# An antibody Fv against ribonuclease VapC

The target was a VapC ribonuclease from Acidobacteriota, a member of a family best known as the toxins of bacterial toxin-antitoxin systems. Its site comprised helical surfaces and adjoining loops, where exposed hydrophobic side chains lay among charged ones.

Target sequence: MSVGRKPSVSSPVVLDTSAIVALLDEEPGADLVRSVIFNAAISAVTLAEAYSILSKRGQDGIAALSEIRFAIEHVIPFTEDQAETAGALRGPTKHAGLSLGDRACIALAIALGVELYTADRIWATLNLPCTIKLIR

Starting Fv: VH: EVQLVESGGGLVQPKGSLKLSCAASGFEYEEPWSNWVRQAPGKGLEWVARIRSKSSFGVTYYADSVKDRFTISRDDSQSMLYLQMNNLKTEDTAMYYCVRYHFEYWGQGTSVTVSS VL: DIQMTQSPASLSASVGETVTITCRASGNIRFYVAWFQQKQGKSPQLLVYNVEVLADGVPSRFSGSGSGTQYSLKINSLQPEDFGSYYCQHQGPEPTTFGGGTKLEIK

A model of the two together, with the target as the first chain:
């Protein structure tokens, strides 16, 4: 680690797709997401999932896609190390039905060592190796 | 601690050129979205240009007042941000600040005076 | 482009008073609003972002509010160190724009 490179004063937080959608659709929990969006990062896989959901909305979805990319400064590539972690998460999360996209999001939070914000209550019950923060 | 230090300001004649630099330290895992903001003497703040992160494909944006005359760029390997200013006009006279996307960190500024 | 119309341009108030500075956006800017304080000879400092979120270290006597096209910065119980210039900013899609500023003089 080179001298003079430091993380920002506050560590980033990771958002999953449900947190992003809650912000865009002004669902319960949107205010919490808004308060942390300044310091957010997301997985490129989460971005792809959000795009998939929003593309079903036609032109309104296209506008929302542009807004997501603007609102979140950091989109993190899905790496081979993250893929290994996401694969290893399948067994422990199989009973809860977490998708590959969900596990990629969790893998990013683990890799960065930061909190993961979600609206999905079952994630808090899974004893994951990252801190889960419920937005609602 | 995040630190932003501008340099390269000075006195220049109209139609001249000048290149501003901003050295950054204490940044996050990737070079962040970065901006130049200027303030003419006794006037308010004016956004000049933005360059987005590598993960945002390094896209650049400019205020209409400087488009086609100014070029924002950076060198991620050296954590440097630049503003190339060409065809300078007297109305470009200002203090120039280097600023992160979130606008929570500002340099101390470098002064540019465009005068005959 | 979104323009931010800030008022008043100047304001005098006594220590202990409460003041409000307003900005009107020329279009809907959702939650992309920030407020800055600038003391003479210094760089601007972020006070509030995303309409109402206080930046680290900012006293609770500052508060932001608003929605749609109307936004406000409120300063309760003014202190001598609060004088200076204040700017609102639209931090949404480019170009980002600042209000014209408010010079706050404390009497």
């Amino acid at each position: 680690m080179s001298v003079g490179r430091k993380p920002s004063v506050s560590s980033p937080v990771v958002l999953d797709t449900s947190a992003i959608v809650a912000l865009l659709d002004e669902e319960p929990g949107a205010d919490l997401v808004r308060s942390v969006i300044f310091n957010a990062a997301i997985s490129a896989v989460t971005l792809a999932e959000a795009y998939s959901i929003l593309s079903k909305r036609g032109q309104d979805g296209i506008a929302a896609l542009s807004e997501i990319r603007f609102a979140i400064e950091h989109v993190i590539p899905f790496t081979e190390d993250q893929a290994e972690t996401a694969g290893a998460l399948r067994g422990p999360t199989k009973h809860a039905g977490l998708s590959l996209g969900d596990r990629a999001c969790i893998a990013l939070a683990i890799a960065l060592g930061v909190e993961l914000y979600t609206a999905d209550r079952i994630w808090a019950t899974l004893n994951l190796p990252c801190t889960i923060k419920l937005i609602r | 601690e995040v630190q932003l230090v501008e340099s390269g300001g000075g006195l220049v004649q109209p139609k001249g050129s000048l290149k501003l630099s901003c050295a950054a330290s204490g940044f996050e895992y990737e070079e962040p979205w970065s901006n130049w903001v200027r303030q003419a003497p006794g006037k308010g703040l004016e956004w000049v240009a933005r360059i987005r992160s590598k993960s945002s494909f390094g896209v650049t944006y400019y205020a209409d007042s400087v488009k086609d005359r100014f070029t924002i760029s950076r060198d991620d390997s050296q954590s440097m941000l630049y503003l190339q200013m060409n065809n300078l006009k007297t109305e470009d006279t200002a203090m120039y600040y280097c600023v992160r996307y979130h606008f929570e960190y500002w340099g101390q500024g470098t002064s540019v005076t465009v005068s005959s | 482009d979104i323009q931010m119309t800030q008022s008043p341009a100047s304001l005098s108030a006594s220590v202990g008073e409460t003041v409000t500075i307003t900005c009107r956006a020329s279009g809907n800017i959702r939650f992309y609003v920030a407020w800055f304080q600038q003391k003479q000879g210094k760089s601007p400092q972020l006070l509030v972002y995303n309409v109402e979120v206080l930046a680290d270290g900012v006293p609770s006597r500052f508060s932001g509010s608003g929605s749609g096209t109307q936004y406000s910065l409120k300063i309760n119980s003014l202190q001598p160190e609060d004088f200076g210039s204040y700017y609102c900013q639209h931090q949404g899609p480019e170009p980002t724009t600042f209000g014209g500023g408010t010079k706050l003089e404390i009497k």

All complexes described here were modeled, and all binding outcomes were predicted rather than measured. Binder residues are marked HC (heavy chain) or LC (light chain), and unmarked residues belong to the target. Numbering is sequential along each chain. Each round was compared with the template, the best design up to that point.

## The Arg69 and Phe70 patch

The first round made the change HC S55K in CDR-H2, where the serine's backbone had hydrogen-bonded to Arg69. Against the target, the variant was predicted to perform far worse than the template. No reliable binding mode emerged, so the cause remained uncertain, although a long cationic side chain may have fitted poorly near Arg69.

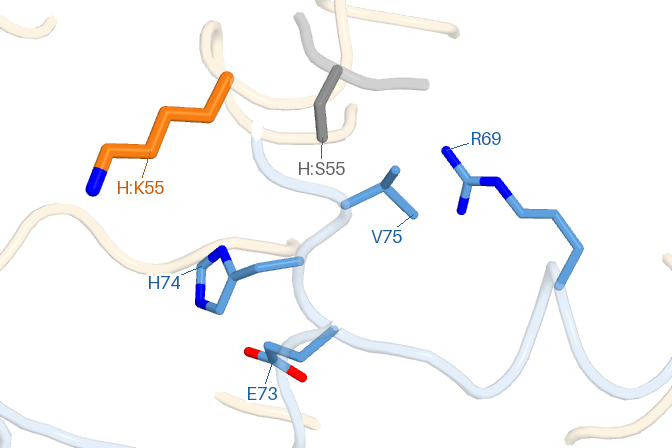
HC S55K beside Arg69, Glu73, His74 and Val75, with the old side chain in gray, the new in orange and target residues in blue. Here and below, any dashes link polar atoms that lie close in one sampled model; the discussion ignores those that don't recur across predictions.

LC P93E replaced a CDR-L3 proline that rested against Phe70. The modeled hold on the target became much looser, and the complex could not be placed with confidence. Glutamate probably made a poor partner for an aromatic ring, and it also lacked proline's restraint on the loop.

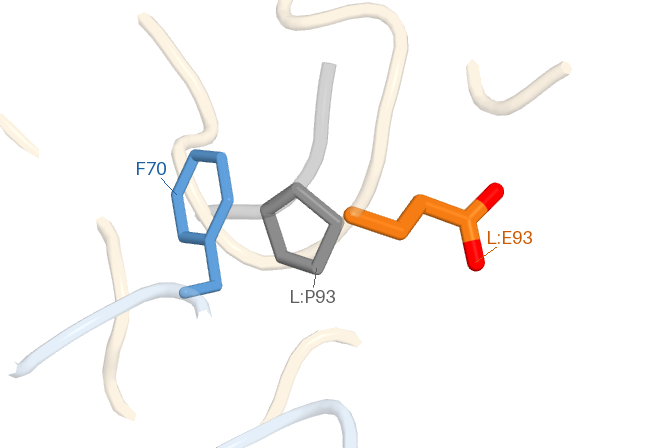
LC P93E beside Phe70.

The next round combined HC E28S, HC E104I and LC P93A. Neither glutamate had a steady target contact, while the proline lay on Phe70. The set was predicted to be strongly affinity-reducing, and again no dependable complex formed. Loss of the proline was a plausible contributor, but the three effects could not be separated. The starting design remained the template.

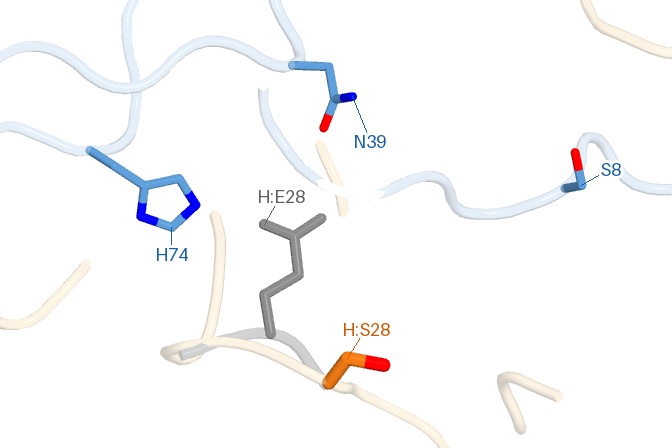
HC E28S, shown with Ser8, Asn39 and His74.

HC S56R changed a CDR-H2 serine that hydrogen-bonded to Arg69. Predicted affinity increased greatly, and the variant became the template. In a shifted pose, the arginine packed against Arg69 and Glu73 and hydrogen-bonded to the backbone of Arg69, Phe70 and Ile72. HC Ser55 also gained a hydrogen bond to His74. The end of a helix exposes carbonyl oxygens that suit a guanidinium group, and these bonds apparently outweighed the like charge of Arg69.

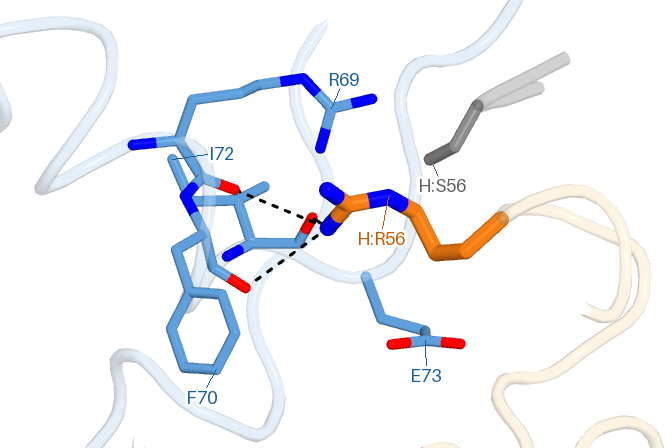
HC S56R with Arg69, Phe70, Ile72 and Glu73.

## From Phe70 to His74

HC E31D shortened a CDR-H1 glutamate that only grazed Glu73. The change was predicted to be beneficial for binding and was carried forward. The aspartate made no steady contact itself, but HC Phe27 settled on Pro7, LC Phe31 packed on Ala71, and LC Tyr32 hydrogen-bonded to the Ala71 backbone. Drawing a negative charge back from Glu73 may have eased repulsion and let the Fv sit more closely.

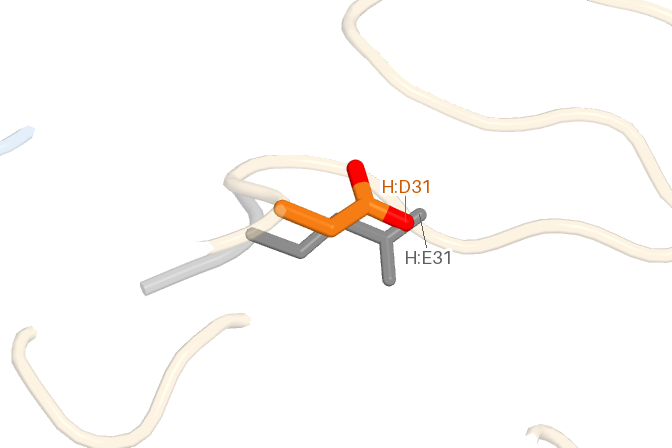
HC E31D, with no target residue near enough to be drawn.

LC G92S added a side chain to a CDR-L3 glycine at the fringe of Phe70. This variant performed far worse than the template in the prediction. The serine packed on Phe70, but LC Pro93 lost that contact and HC Phe27 left Pro7. The loop probably needed glycine's small size or backbone freedom, so even a modest addition could displace its neighbor.

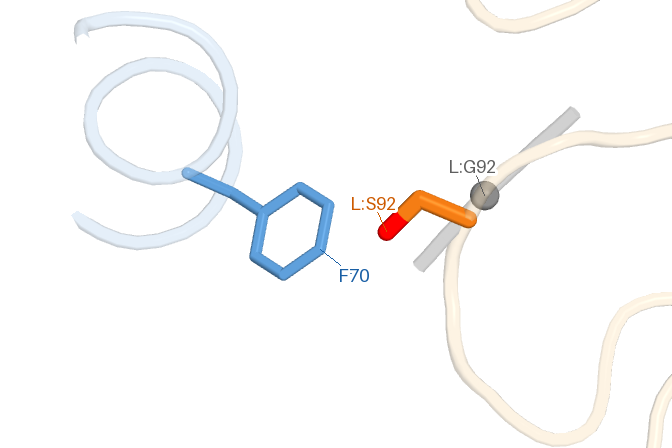
LC G92S beside Phe70.

HC W33M, LC Y32M and LC V51I were introduced together. The tryptophan had packed on Phe38 and Phe70. The tyrosine had packed on Phe70 and Ala71 and hydrogen-bonded to the backbone of Glu67 and Ala71, while the valine had no steady contact. The modeled hold became tighter, and all three changes entered the template.

HC Met33 kept contact with Phe70, LC Met32 lay against Phe38, Glu67, Phe70 and Ala71, and LC Ile51 just brushed Arg34. As the pose shifted, HC Arg50 reached Phe70 and HC Arg52 bonded to the Arg69 backbone. Flexible methionines may have molded around the target's rings better than rigid aromatics did, though no single change could be credited.

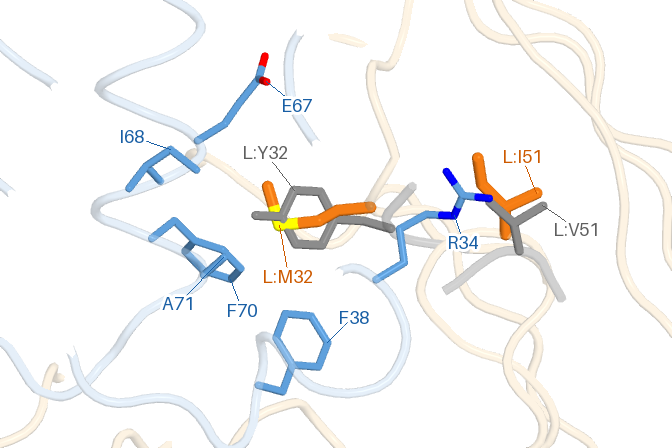
LC Y32M and LC V51I with Arg34, Phe38, Glu67, Ile68, Phe70 and Ala71.

HC S55A removed the hydroxyl that hydrogen-bonded to His74. The change was computed to be affinity-neutral and was not kept. Alanine made only glancing contact with Glu73, and LC Tyr49 lost its bond to the Ser35 backbone. Taken with the earlier lysine variant, this suggested that a small, uncharged side chain mattered more here than the hydrogen bond.

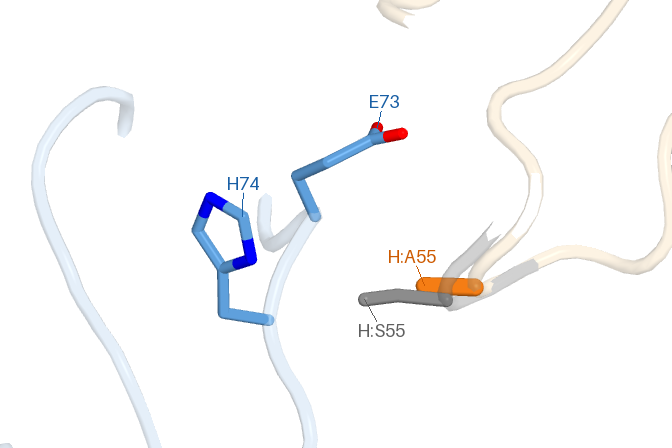
HC S55A with Glu73 and His74.

## The target's N-terminal loop and the Glu67 helix

HC F27Y added a hydroxyl to a CDR-H1 ring that by then touched Pro7 only lightly. Predicted affinity was maintained, and the template stood. Tyrosine made the same marginal contact, and its hydroxyl evidently found no partner on the target.

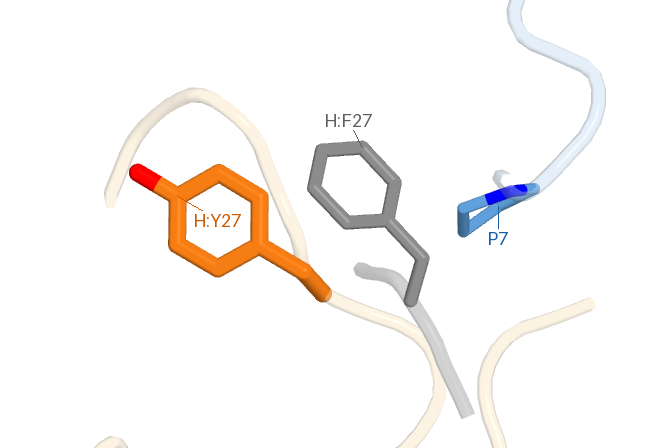
HC F27Y beside Pro7.

HC Y29W enlarged a CDR-H1 ring that lay against Val3, Gly4 and His74. For predicted binding the change was inconsequential, and it was set aside. Tryptophan retained Gly4 and His74 but not Val3, suggesting an open surface that accepted more bulk without rewarding it.

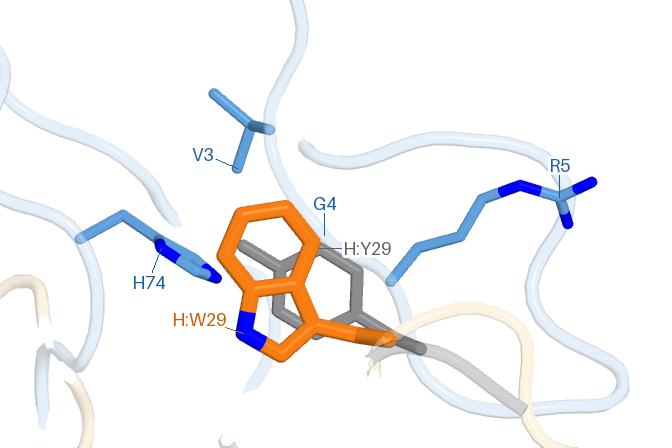
HC Y29W with Val3, Gly4, Arg5 and His74.

LC P93Y returned to the CDR-L3 proline, which in this template packed on Ser66 and Glu67. The variant was predicted to perform worse than the template. Tyrosine kept those partners, reached Ala63 and hydrogen-bonded to Glu67, but the pose shifted, and both HC Met33 and HC Arg52 lost contacts with Phe70. Every variant lacking this proline had fared poorly, consistent with its compact ring setting the loop's shape.

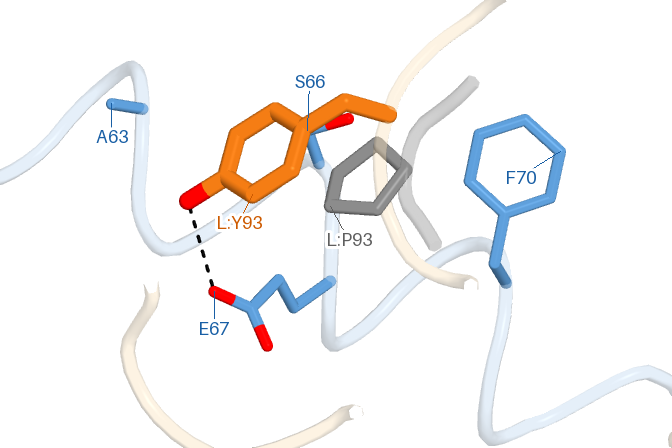
LC P93Y with Ala63, Ser66, Glu67 and Phe70.

HC Y29F took the hydroxyl from the tyrosine lying on Val3, Gly4 and His74. The modeled hold was neither tighter nor looser, so tyrosine stayed. Phenylalanine packed on Ser8 instead, and LC Asp56 replaced HC Tyr101 against Lys6. The target's N-terminal loop seemed able to accommodate any of the three aromatics tried.

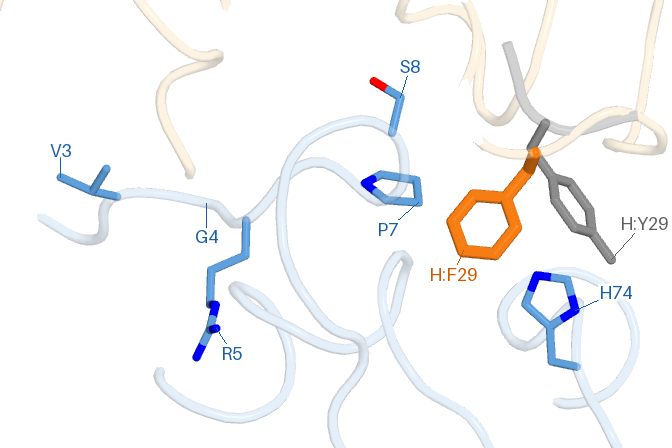
HC Y29F with Val3, Gly4, Arg5, Pro7, Ser8 and His74.

## Lys6, Pro7 and the Arg34 helix

LC D56L replaced a CDR-L2 aspartate that skimmed Ser8. The prediction was affinity-neutral, and the template was unchanged. Leucine packed on Lys6 and HC His102 bonded to the Phe70 backbone, while HC Tyr101 left Lys6 and HC Tyr29 left Gly4. The gains and losses probably offset each other.

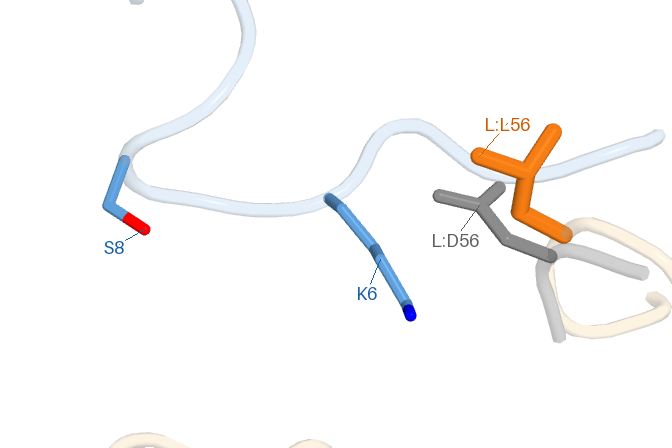
LC D56L with Lys6 and Ser8.

HC Y105R changed a CDR-H3 tyrosine that packed on Pro7 and hydrogen-bonded to its backbone. Computed affinity stayed about the same, and the change was not adopted. Arginine found no steady partner. The pose shifted, with HC Tyr101 engaging Phe70 as HC Met33 and HC Arg52 lost contacts there. The Pro7 contact appeared dispensable, perhaps because this rearrangement compensated for it.

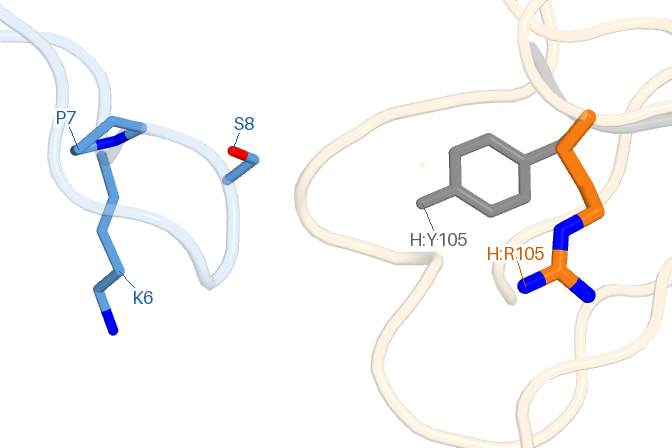
HC Y105R with Lys6, Pro7 and Ser8.

LC N50F replaced a CDR-L2 asparagine that hydrogen-bonded to the Arg34 backbone and packed on Arg34 and Phe38. The change was predicted to be very harmful to binding and was discarded. Phenylalanine packed more widely, on Leu23, Arg34, Ile37 and Phe38, but could not supply the hydrogen bond. The pose shifted, taking HC Arg50 off Phe70 and HC Tyr101 off Lys6. The ring had probably both removed a polar anchor and wedged the Fv out of position.

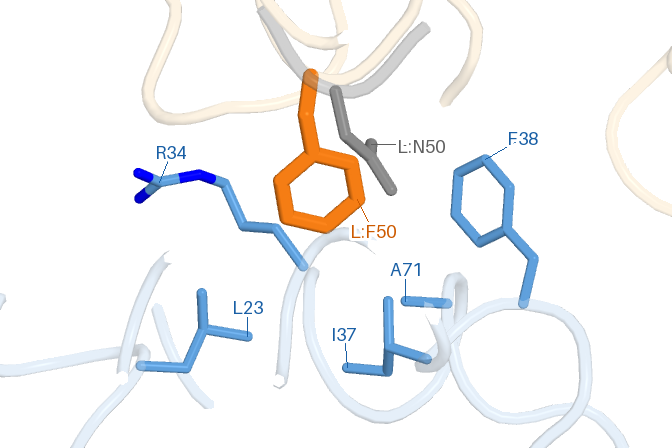
LC N50F with Leu23, Arg34, Ile37, Phe38 and Ala71.

## The assembled interface

The best design overall carried HC E31D, HC W33M, HC S56R, LC Y32M and LC V51I. It was predicted to bind far better than the starting Fv, with a confidently modeled interface.

Final Fv: VH: EVQLVESGGGLVQPKGSLKLSCAASGFEYEDPMSNWVRQAPGKGLEWVARIRSKSRFGVTYYADSVKDRFTISRDDSQSMLYLQMNNLKTEDTAMYYCVRYHFEYWGQGTSVTVSS VL: DIQMTQSPASLSASVGETVTITCRASGNIRFMVAWFQQKQGKSPQLLVYNIEVLADGVPSRFSGSGSGTQYSLKINSLQPEDFGSYYCQHQGPEPTTFGGGTKLEIK

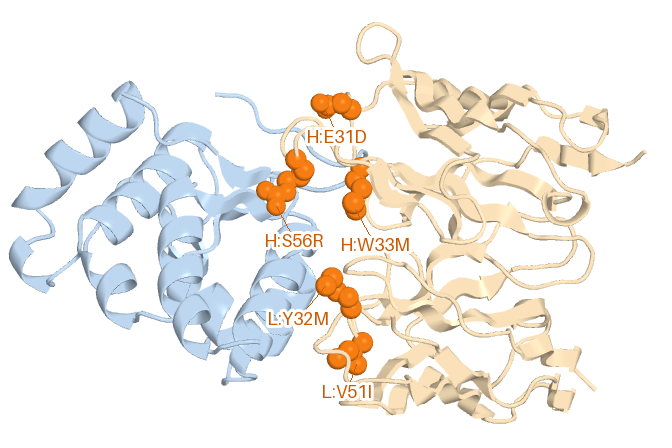
The whole final complex, with the target in pale blue, the binder in pale orange and side chains that differ from the start as orange spheres.

## What the target asked of a binder

The predictions favored an interface centered on Phe70 and Phe38, enclosed by HC Met33, HC Arg50, HC His102, LC Met32 and LC Gln91, although the methionines were tested only as part of a set. Beside this patch, the clearest gain came from a long hydrogen-bond donor, HC Arg56, reaching the backbone near Arg69. Complementary charges lined the rim, with HC Arg52 at Glu73, HC Glu104 at Lys6, LC Arg30 at Asp60 and Glu67, and LC Glu52 at Arg34.

Elsewhere the models preferred compact residues: glycine and proline at LC 92 and 93, asparagine at LC 50, serine or alanine at HC 55, and aspartate over glutamate at HC 31. Positions facing the target's N-terminal loop tolerated substitution but offered no predicted gain. The changes to avoid were lysine at HC 55, any of the tested departures from the CDR-L3 glycine and proline, and aromatic bulk that added local contacts while disturbing the fit around Phe70.